Target, a Staphylococcaceae protein of the polyketide cyclase / dehydrase and lipid transport family: MEIYSYQNDKLEASPEDVFAVINDDEQLKNIFSILKDIEYNTKGKRSKGTKFRITLGVRNKTYRFRNEITEYDENRRIVMKTKLKQGVITTLFNVEPSGTCTKLTVQSLIESGMGVRVFAMTAKPVVRSVMNKEMKKLEDAVAAESSL

Starting design, a 65-residue minibinder: MSVLERVQKLAKRVAKSPNAQEKYLVYFYDKYIFGDVSDSENPTEEEIEEILEEIEEEAEAILSD

Here is the predicted structure of the unmutated complex.
């Protein structure tokens, strides 16, 4: 079940510059207000099989998630799986040329029991509203990266 | 109007307010992601409606705050 999708094929930056933003933990923590921390279980370099924890903060609450990178193709693609109590979220970042611009695709899918899926169906407008604001900040960071 | 349709309308209203969005997301994480929700593989229609009614109550509370 898809809970979020984003696509922009008119980013005025190279695929390498776009990927550099999404691949930089410090930039991600600055861009995404809910992302408070990223802790690696392994060497800390991102590659296929890298496991890490993220800490999200919303209001006065924090939530910790275990993640594994299942696909890593430099300057092109990252796929990660977030473990839930009874399910998984798969998040894809895909970067590709689009004429003289770059296309960024972000997609999140949830696989869970029916009760969680029922709630998630109602949450899609909220997730879209929250994440689109954060993705606009990412677009701004990409523009700044390109001008350096 | 079905309970699903009522909840969907409430969620669209929640999506228009940053404060309401945050409360709804906290409810999702606390109750469903990290909570002790029993996720039956084949829930009955009654079980689904009970979940939706709980969500409706919370969304109404969030919007009235």
């Amino acid at each position: 079940m898809e809970i979020y999708s984003y696509q922009n094929d008119k980013l005025e930056a190279s695929p390498e510059d776009v990927f550099a933003v999404i691949n930089d933990d410090e930039q991600l923590k600055n861009i995404f207000s809910i992302l408070k921390d990223i802790e690696y279980n392994t060497k800390g370099k991102r590659s296929k099989g890298t496991k890490f924890r993220i800490t999200l903060g919303v209001r006065n609450k924090t939530y910790r998630f275990r993640n594994e990178i299942t696909e890593y193709d430099e300057n092109r693609r990252i796929v990660m799986k977030t473990k839930l109590k009874q399910g998984v979220i798969t998040t894809l970042f895909n970067v590709e040329p689009s004429g003289t611009c770059t296309k960024l695709t972000v997609q999140s899918l949830i696989e869970s029991g029916m009760g969680v899926r029922v709630f998630a169906m109602t949450a899609k407008p909220v997730v879209r509203s929250v994440m689109n604001k954060e993705m606009k900040k990412l677009e701004d960071a990409v523009a700044a990266e390109s001008s350096l | 109007m079905s309970v699903l349709e009522r909840v969907q309308k409430l969620a669209k209203r929640v999506a228009k307010s940053p404060n309401a969005q945050e409360k709804y997301l906290v409810y999702f994480y606390d109750k469903y992601i990290f909570g002790d929700v029993s996720d039956s593989e084949n829930p009955t229609e009654e079980e689904i409606e009970e979940i939706l009614e709980e969500i409706e109550e919370e969304a109404e509370a969030i919007l009235s705050d």

The site had two parts. One was a largely hydrophobic helical stretch of the target, running from M114 through F119 and T122 to V130. The other was a neighbouring patch of strands and loops bearing V58, R59, K61, Y63, F65 and L84. The binder's second helix contacted both, while its first helix, third helix and the loop after the second lay mainly along the helical stretch. All structures here were modelled, and every effect on binding is a prediction drawn from them rather than a measurement. Each design was built on the current lead, initially the starting design, and all replacements are in the binder.

D30→W replaced a second-helix aspartate that formed a salt bridge with target K61 and a hydrogen bond with target Y63. The mutation was predicted to compromise affinity severely. No reliable bound arrangement emerged, so new contacts could not be read. Losing the charge pair, adding a bulky ring, or both may have been responsible.

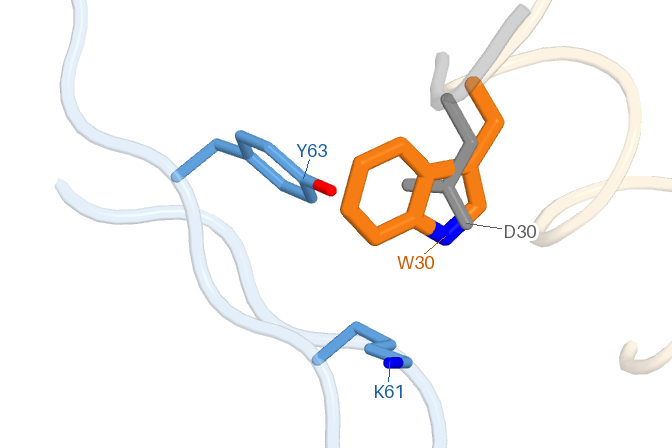
D30→W beside target K61 and Y63, with the old side chain in gray, the new one in orange and target residues in blue. Here and below, any dashes link polar atoms that lie close in one sampled model; the description keeps to bonds found in a majority of the models.

I48→Y + I51→L changed two third-helix residues that rested on target V118. In the model, this variant behaved as a binder equivalent to the current lead and was not kept. Both new side chains still met V118, and L51 also reached target M114 and G115. This edge of the site seemed to tolerate different hydrophobic shapes.

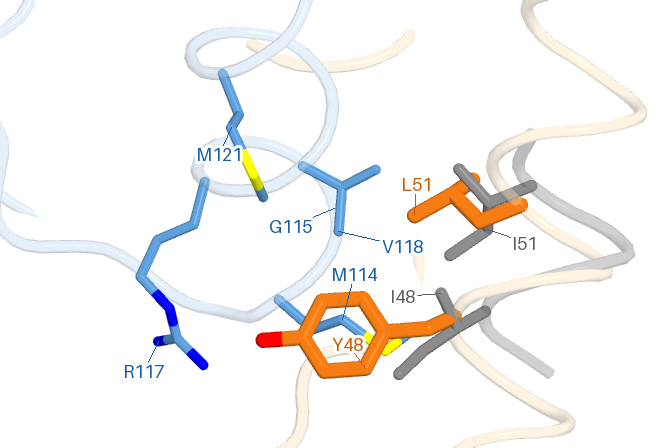
I48→Y + I51→L near target M114, G115 and V118.

K23→Q + Y24→Q + F34→I altered three second-helix positions. K23 lay against the like-charged target R59, Y24 covered target F119, A123 and V126 and hydrogen-bonded to T122, and F34 touched target Y63 and F65. Next to the current lead, the variant was predicted to bind worse. Q23 removed the charge repulsion, but Q24 retained only F119 and I34 only Y63. The reduced aromatic packing may have outweighed any electrostatic relief.

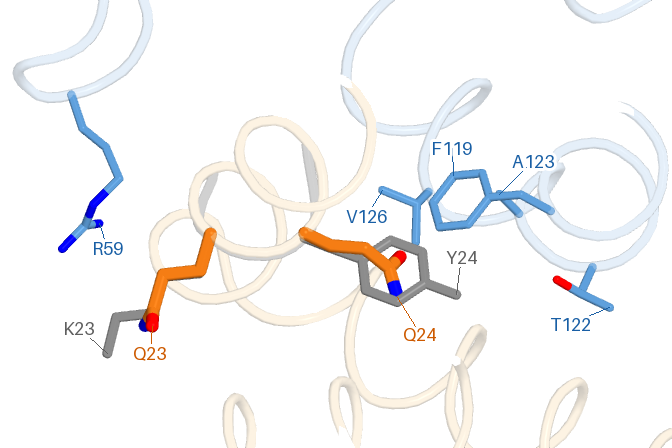
K23→Q and Y24→Q with target R59, F119, T122, A123 and V126.

N19→D put a negative charge on a second-helix residue that hydrogen-bonded to target R59. The mutation left predicted affinity about the same and was not adopted. D19 formed a salt bridge with R59. Binder E22 already paired with that arginine, so a second acid perhaps had little to add.

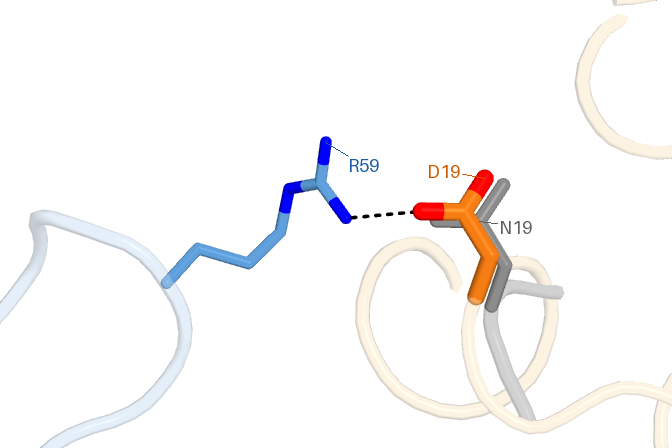
N19→D next to target R59.

K12→E + Y29→I + Y32→I reversed a first-helix charge beside target P125 and replaced two second-helix tyrosines. Y29 had contacted target Y63 and F65, and Y32 target V116 and F119. The variant behaved as an improved binder in the prediction and became the current lead. E12 stayed on P125, I29 kept Y63, and I32 met target L84. Nearby, binder F28 gained target A120 and A123, and binder K31 reached F119. The smaller side chains may have let the helix settle differently, although no single replacement could be credited.

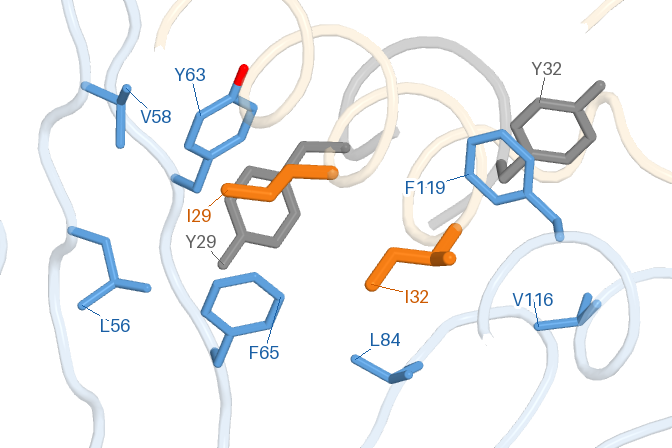
Y29→I and Y32→I among target Y63, F65, L84, V116 and F119.

F28→Q exchanged a second-helix ring, which sat against target F119, A120 and A123, for an amide. Compared with the current lead, this variant was predicted to bind better, and it took over as lead. Q28 still touched F119 and A123, and added hydrogen bonds to target T122 and the backbone of F119. Binder Y24 shifted its own hydrogen bond to the T122 backbone. Glutamine probably suited this spot because it could pack with its carbon chain while pairing with polar groups on an otherwise greasy helix.

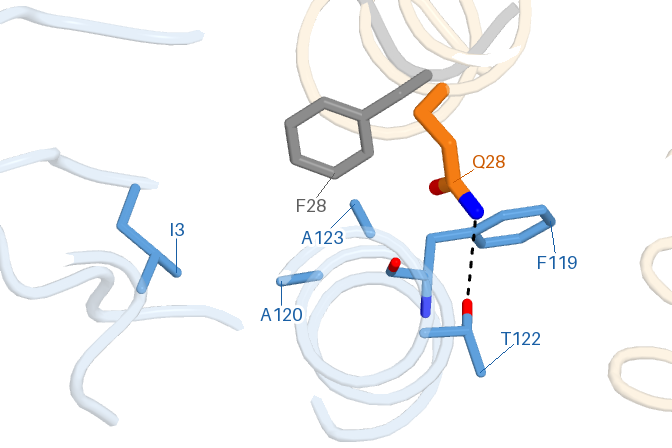
F28→Q against target F119, A120, T122 and A123.

Q28→L swapped that glutamine, with its hydrogen bonds to target F119 and T122, for a nonpolar residue of similar size. The mutation lowered computed affinity, so Q28 stayed. L28 touched F119 and A123 but could make neither bond. With both phenylalanine and leucine falling short, the amide appeared to matter more than simply having a smaller side chain.

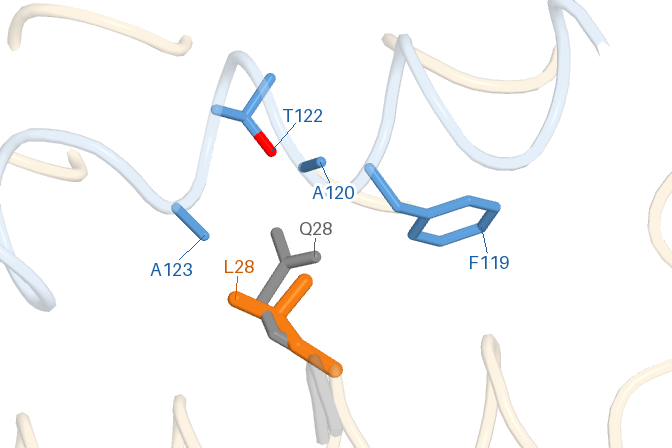
Q28→L with target F119, A120, T122 and A123.

V26→I + K31→W enlarged two second-helix residues, V26 lying against target V58, R59 and K61, and K31 against target F119. The variant was modelled as a poorer binder than the current lead. Neither larger residue found a new partner, while binder L25 lost target V58 and binder Q28 lost its bond to the F119 backbone. The extra bulk may have disturbed the seating of the helix.

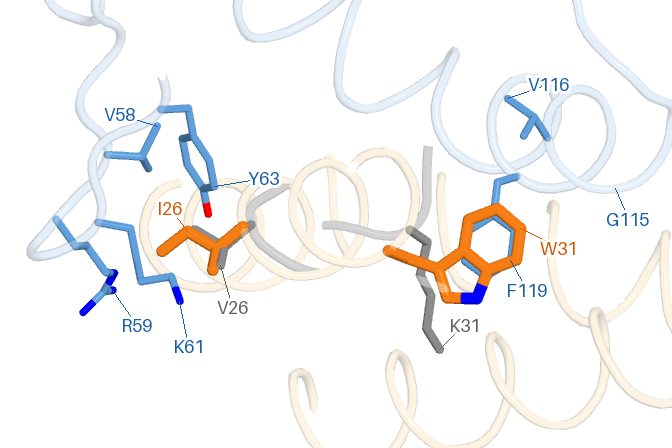
V26→I + K31→W near target V58, R59, K61 and F119.

E22→K + L25→F + D39→N combined two second-helix changes with one in the loop. E22 had a salt bridge to target R59, L25 touched target V58, and D39 hydrogen-bonded to the backbone of target G113. Relative to the current lead, the variant was predicted to bind far worse. F25 added target V126 and V127, and N39 kept the G113 bond, but K22 put a positive charge against R59 in place of the salt bridge. That reversal was a plausible cause, though crowding by F25 could also have contributed.

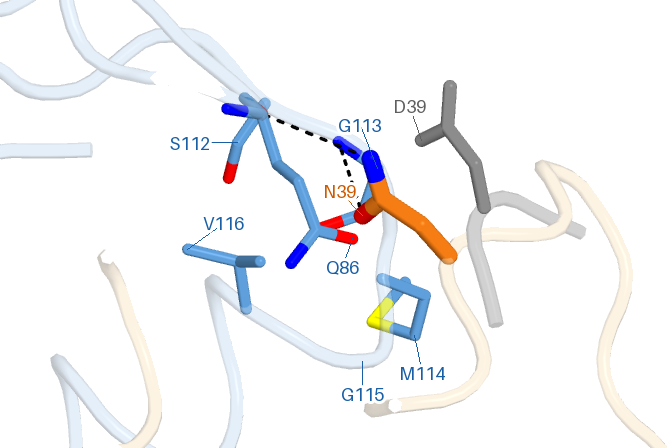
D39→N beside target Q86 and the S112 to V116 segment.

A15→P + I32→M changed a first-helix alanine, which touched target V126 and bonded through its backbone to S129, along with an isoleucine then resting on target V116 and F119. The pair sharply reduced predicted affinity. M32 added target A120, but P15 only grazed V126 and the S129 bond was gone. Proline tends to distort helices, which could explain why the first helix's other contacts also shifted.

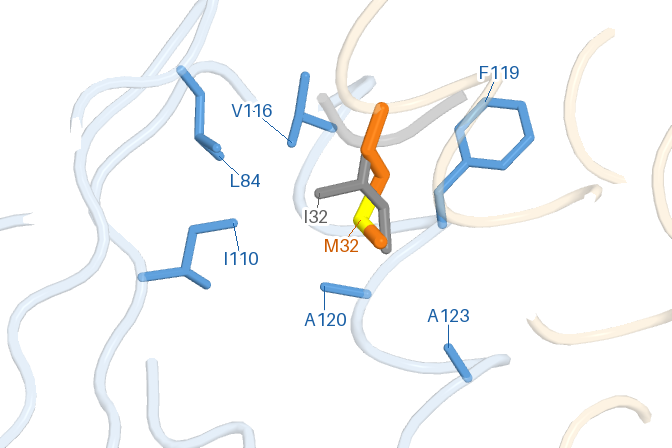
I32→M among target L84, V116, F119 and A120.

L4→N + K23→D + I29→K replaced a first-helix leucine on target M121, the lysine beside target R59, and the isoleucine on target Y63. In the model, this variant behaved as a badly compromised binder. D23 gained a salt bridge with R59, but N4 had no stable contact and K29 brought a charge against Y63. Giving up two hydrophobic side chains probably cost more than the salt bridge returned.

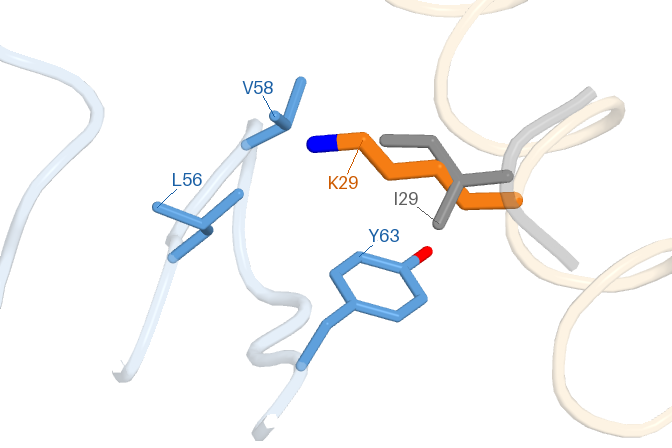
I29→K near target L56, V58 and Y63.

A15→L + L25→Y enlarged the alanine by target V126 and S129 and the leucine on target V58. Against the current lead, the variant was expected to bind far worse. L15 touched target P125 and V126, and Y25 spread onto V126, V127 and V130. However, the backbone bond to S129 disappeared, and binder A11, E12 and V14 each lost a contact. The larger residues may have wedged the first helix away from the target.

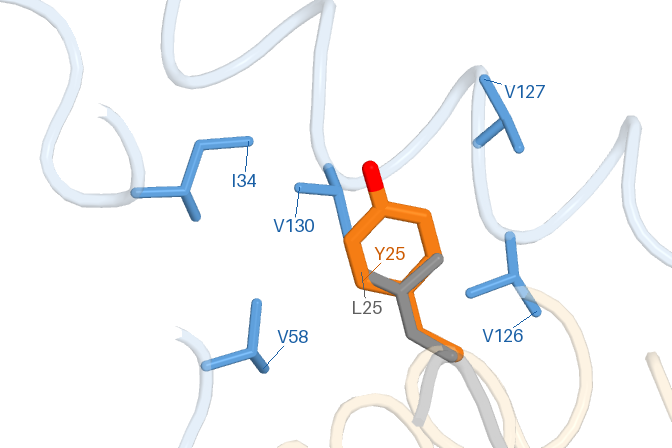
L25→Y with target V58, V126, V127 and V130.

E12→Y + A15→P changed two first-helix residues, E12 on target P125 and A15 at target V126 and S129. These mutations caused a large drop in computed affinity. Neither new residue held a stable contact, and binder Q21 lost target V130. Proline was again a likely source of trouble, although its effect was not separated from that of the tyrosine.

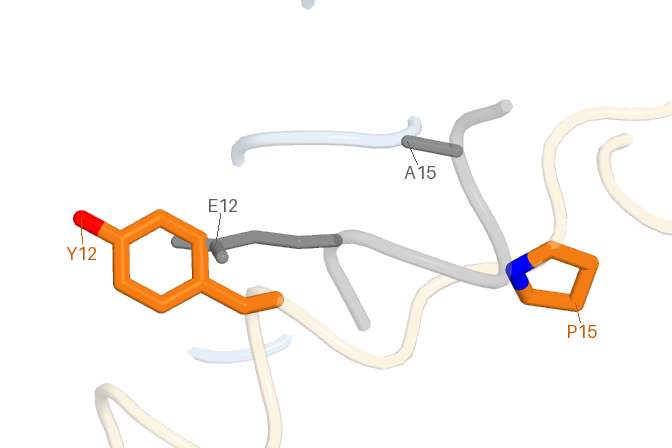
E12→Y + A15→P, with the old binder overlaid on the new pose and no target residue near enough to draw.

A15→M + K23→R put a long, flexible side chain in place of the alanine by target V126 and S129, and kept a positive charge beside target R59. The variant was predicted to be a much weaker binder than the current lead. R23 still touched R59. M15 contacted target P125, V126 and S129 but lacked the backbone bond, and binder E12 and V14 lost contacts. Proline, leucine and methionine had all accompanied loss of that bond, suggesting that position 15 needed a small, helix-friendly residue, though none was tested alone.

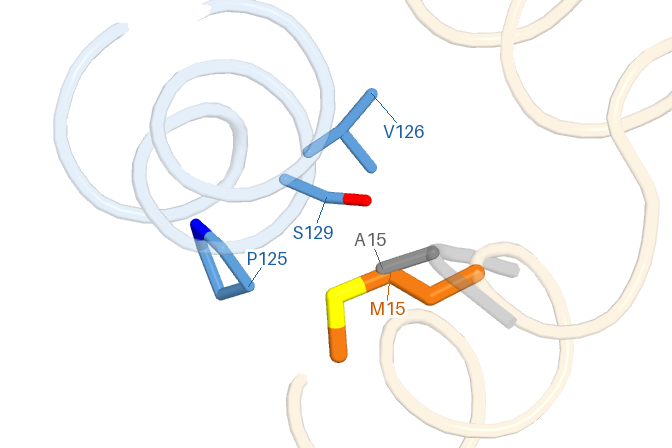
A15→M against target P125, V126 and S129.

E54→D shortened a third-helix residue that had no stable contact with the target. Next to the current lead, the variant was predicted to bind about equally well, and it was not kept. D54 also stayed clear of the target. Binder Q28 lost its bond to the target F119 backbone, so that particular bond may not have been essential.

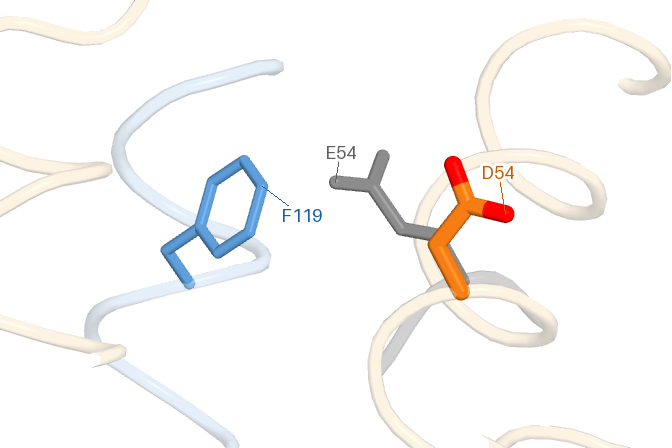
E54→D with target F119 nearby.

K23→E + Q28→V reversed the charge beside target R59 and replaced the glutamine that bonded to target F119 and T122. The mutations weakened predicted affinity. E23 touched R59 without forming a salt bridge, and V28 met F119 and A123 without hydrogen bonds. This resembled the leucine result and pointed to the missing amide, although E23 may have played a part.

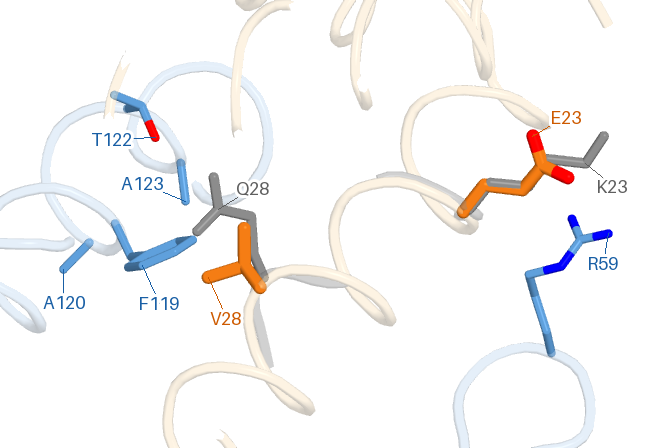
K23→E + Q28→V with target R59, F119, T122 and A123.

D39→N + P43→L changed two loop residues, D39 bonded to the backbone of target G113 and P43 resting on target M114. The variant behaved as an improved binder in the model and became the current lead. L43 stayed on M114, while N39 touched G113 and hydrogen-bonded to target Q86 and the backbone of V116. The neutral amide and the removal of a rigid proline may have let the loop fit more closely. N39 had earlier appeared, without those two bonds, in a design predicted to be far worse, so its value probably depended on the accompanying replacements.

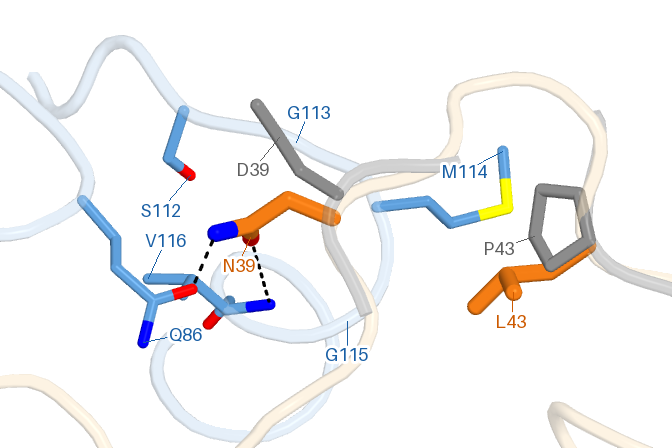
D39→N + P43→L around target Q86, G113, M114 and V116.

That design was the best overall, carrying K12→E + F28→Q + Y29→I + Y32→I + D39→N + P43→L. It had a confidently modelled interface and was predicted to bind far better than the starting design.

Final sequence: MSVLERVQKLAERVAKSPNAQEKYLVYQIDKIIFGDVSNSENLTEEEIEEILEEIEEEAEAILSD

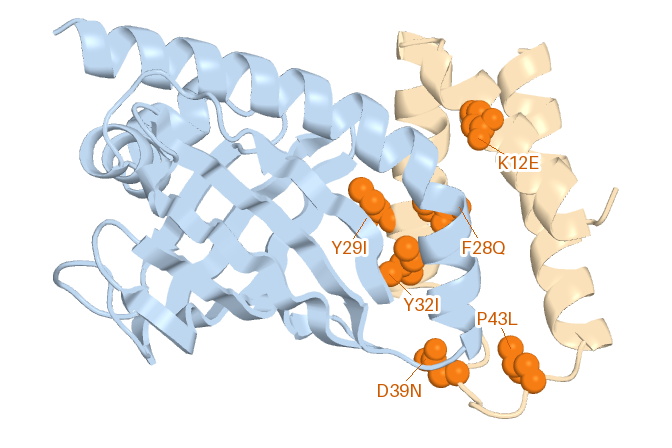
The whole final complex, with the target in pale blue, the binder in pale orange and side chains that differ from the start as orange spheres.

For this target, the predictions favored a second helix that bridged both parts of the site with hydrophobic packing and a few well-placed polar groups. The clearest preference was for glutamine at binder position 28, facing target F119 and T122. The best design also kept acids at 22 and 30 for target R59 and K61, aromatics at 24 and 34 for target V126 and Y63, and a small alanine at 15 close to target S129. Isoleucines at 29 and 32, and asparagine at 39 with leucine at 43, were favored as parts of combined changes. Hydrophobic third-helix residues covered target M114, V118 and F119, with some freedom of shape at 48 and 51.

The predictions argued against tryptophan at binder position 30 and nonpolar residues at 28. With less certainty, since these came in combinations, they also disfavored proline or bulk at 15, aromatics at 25, added bulk at 26 and 31, lysine at 22 or 29, and a polar residue at 4. Extra acids aimed at target R59 brought no predicted gain, and larger side chains that touched more of the target often came with lost contacts nearby.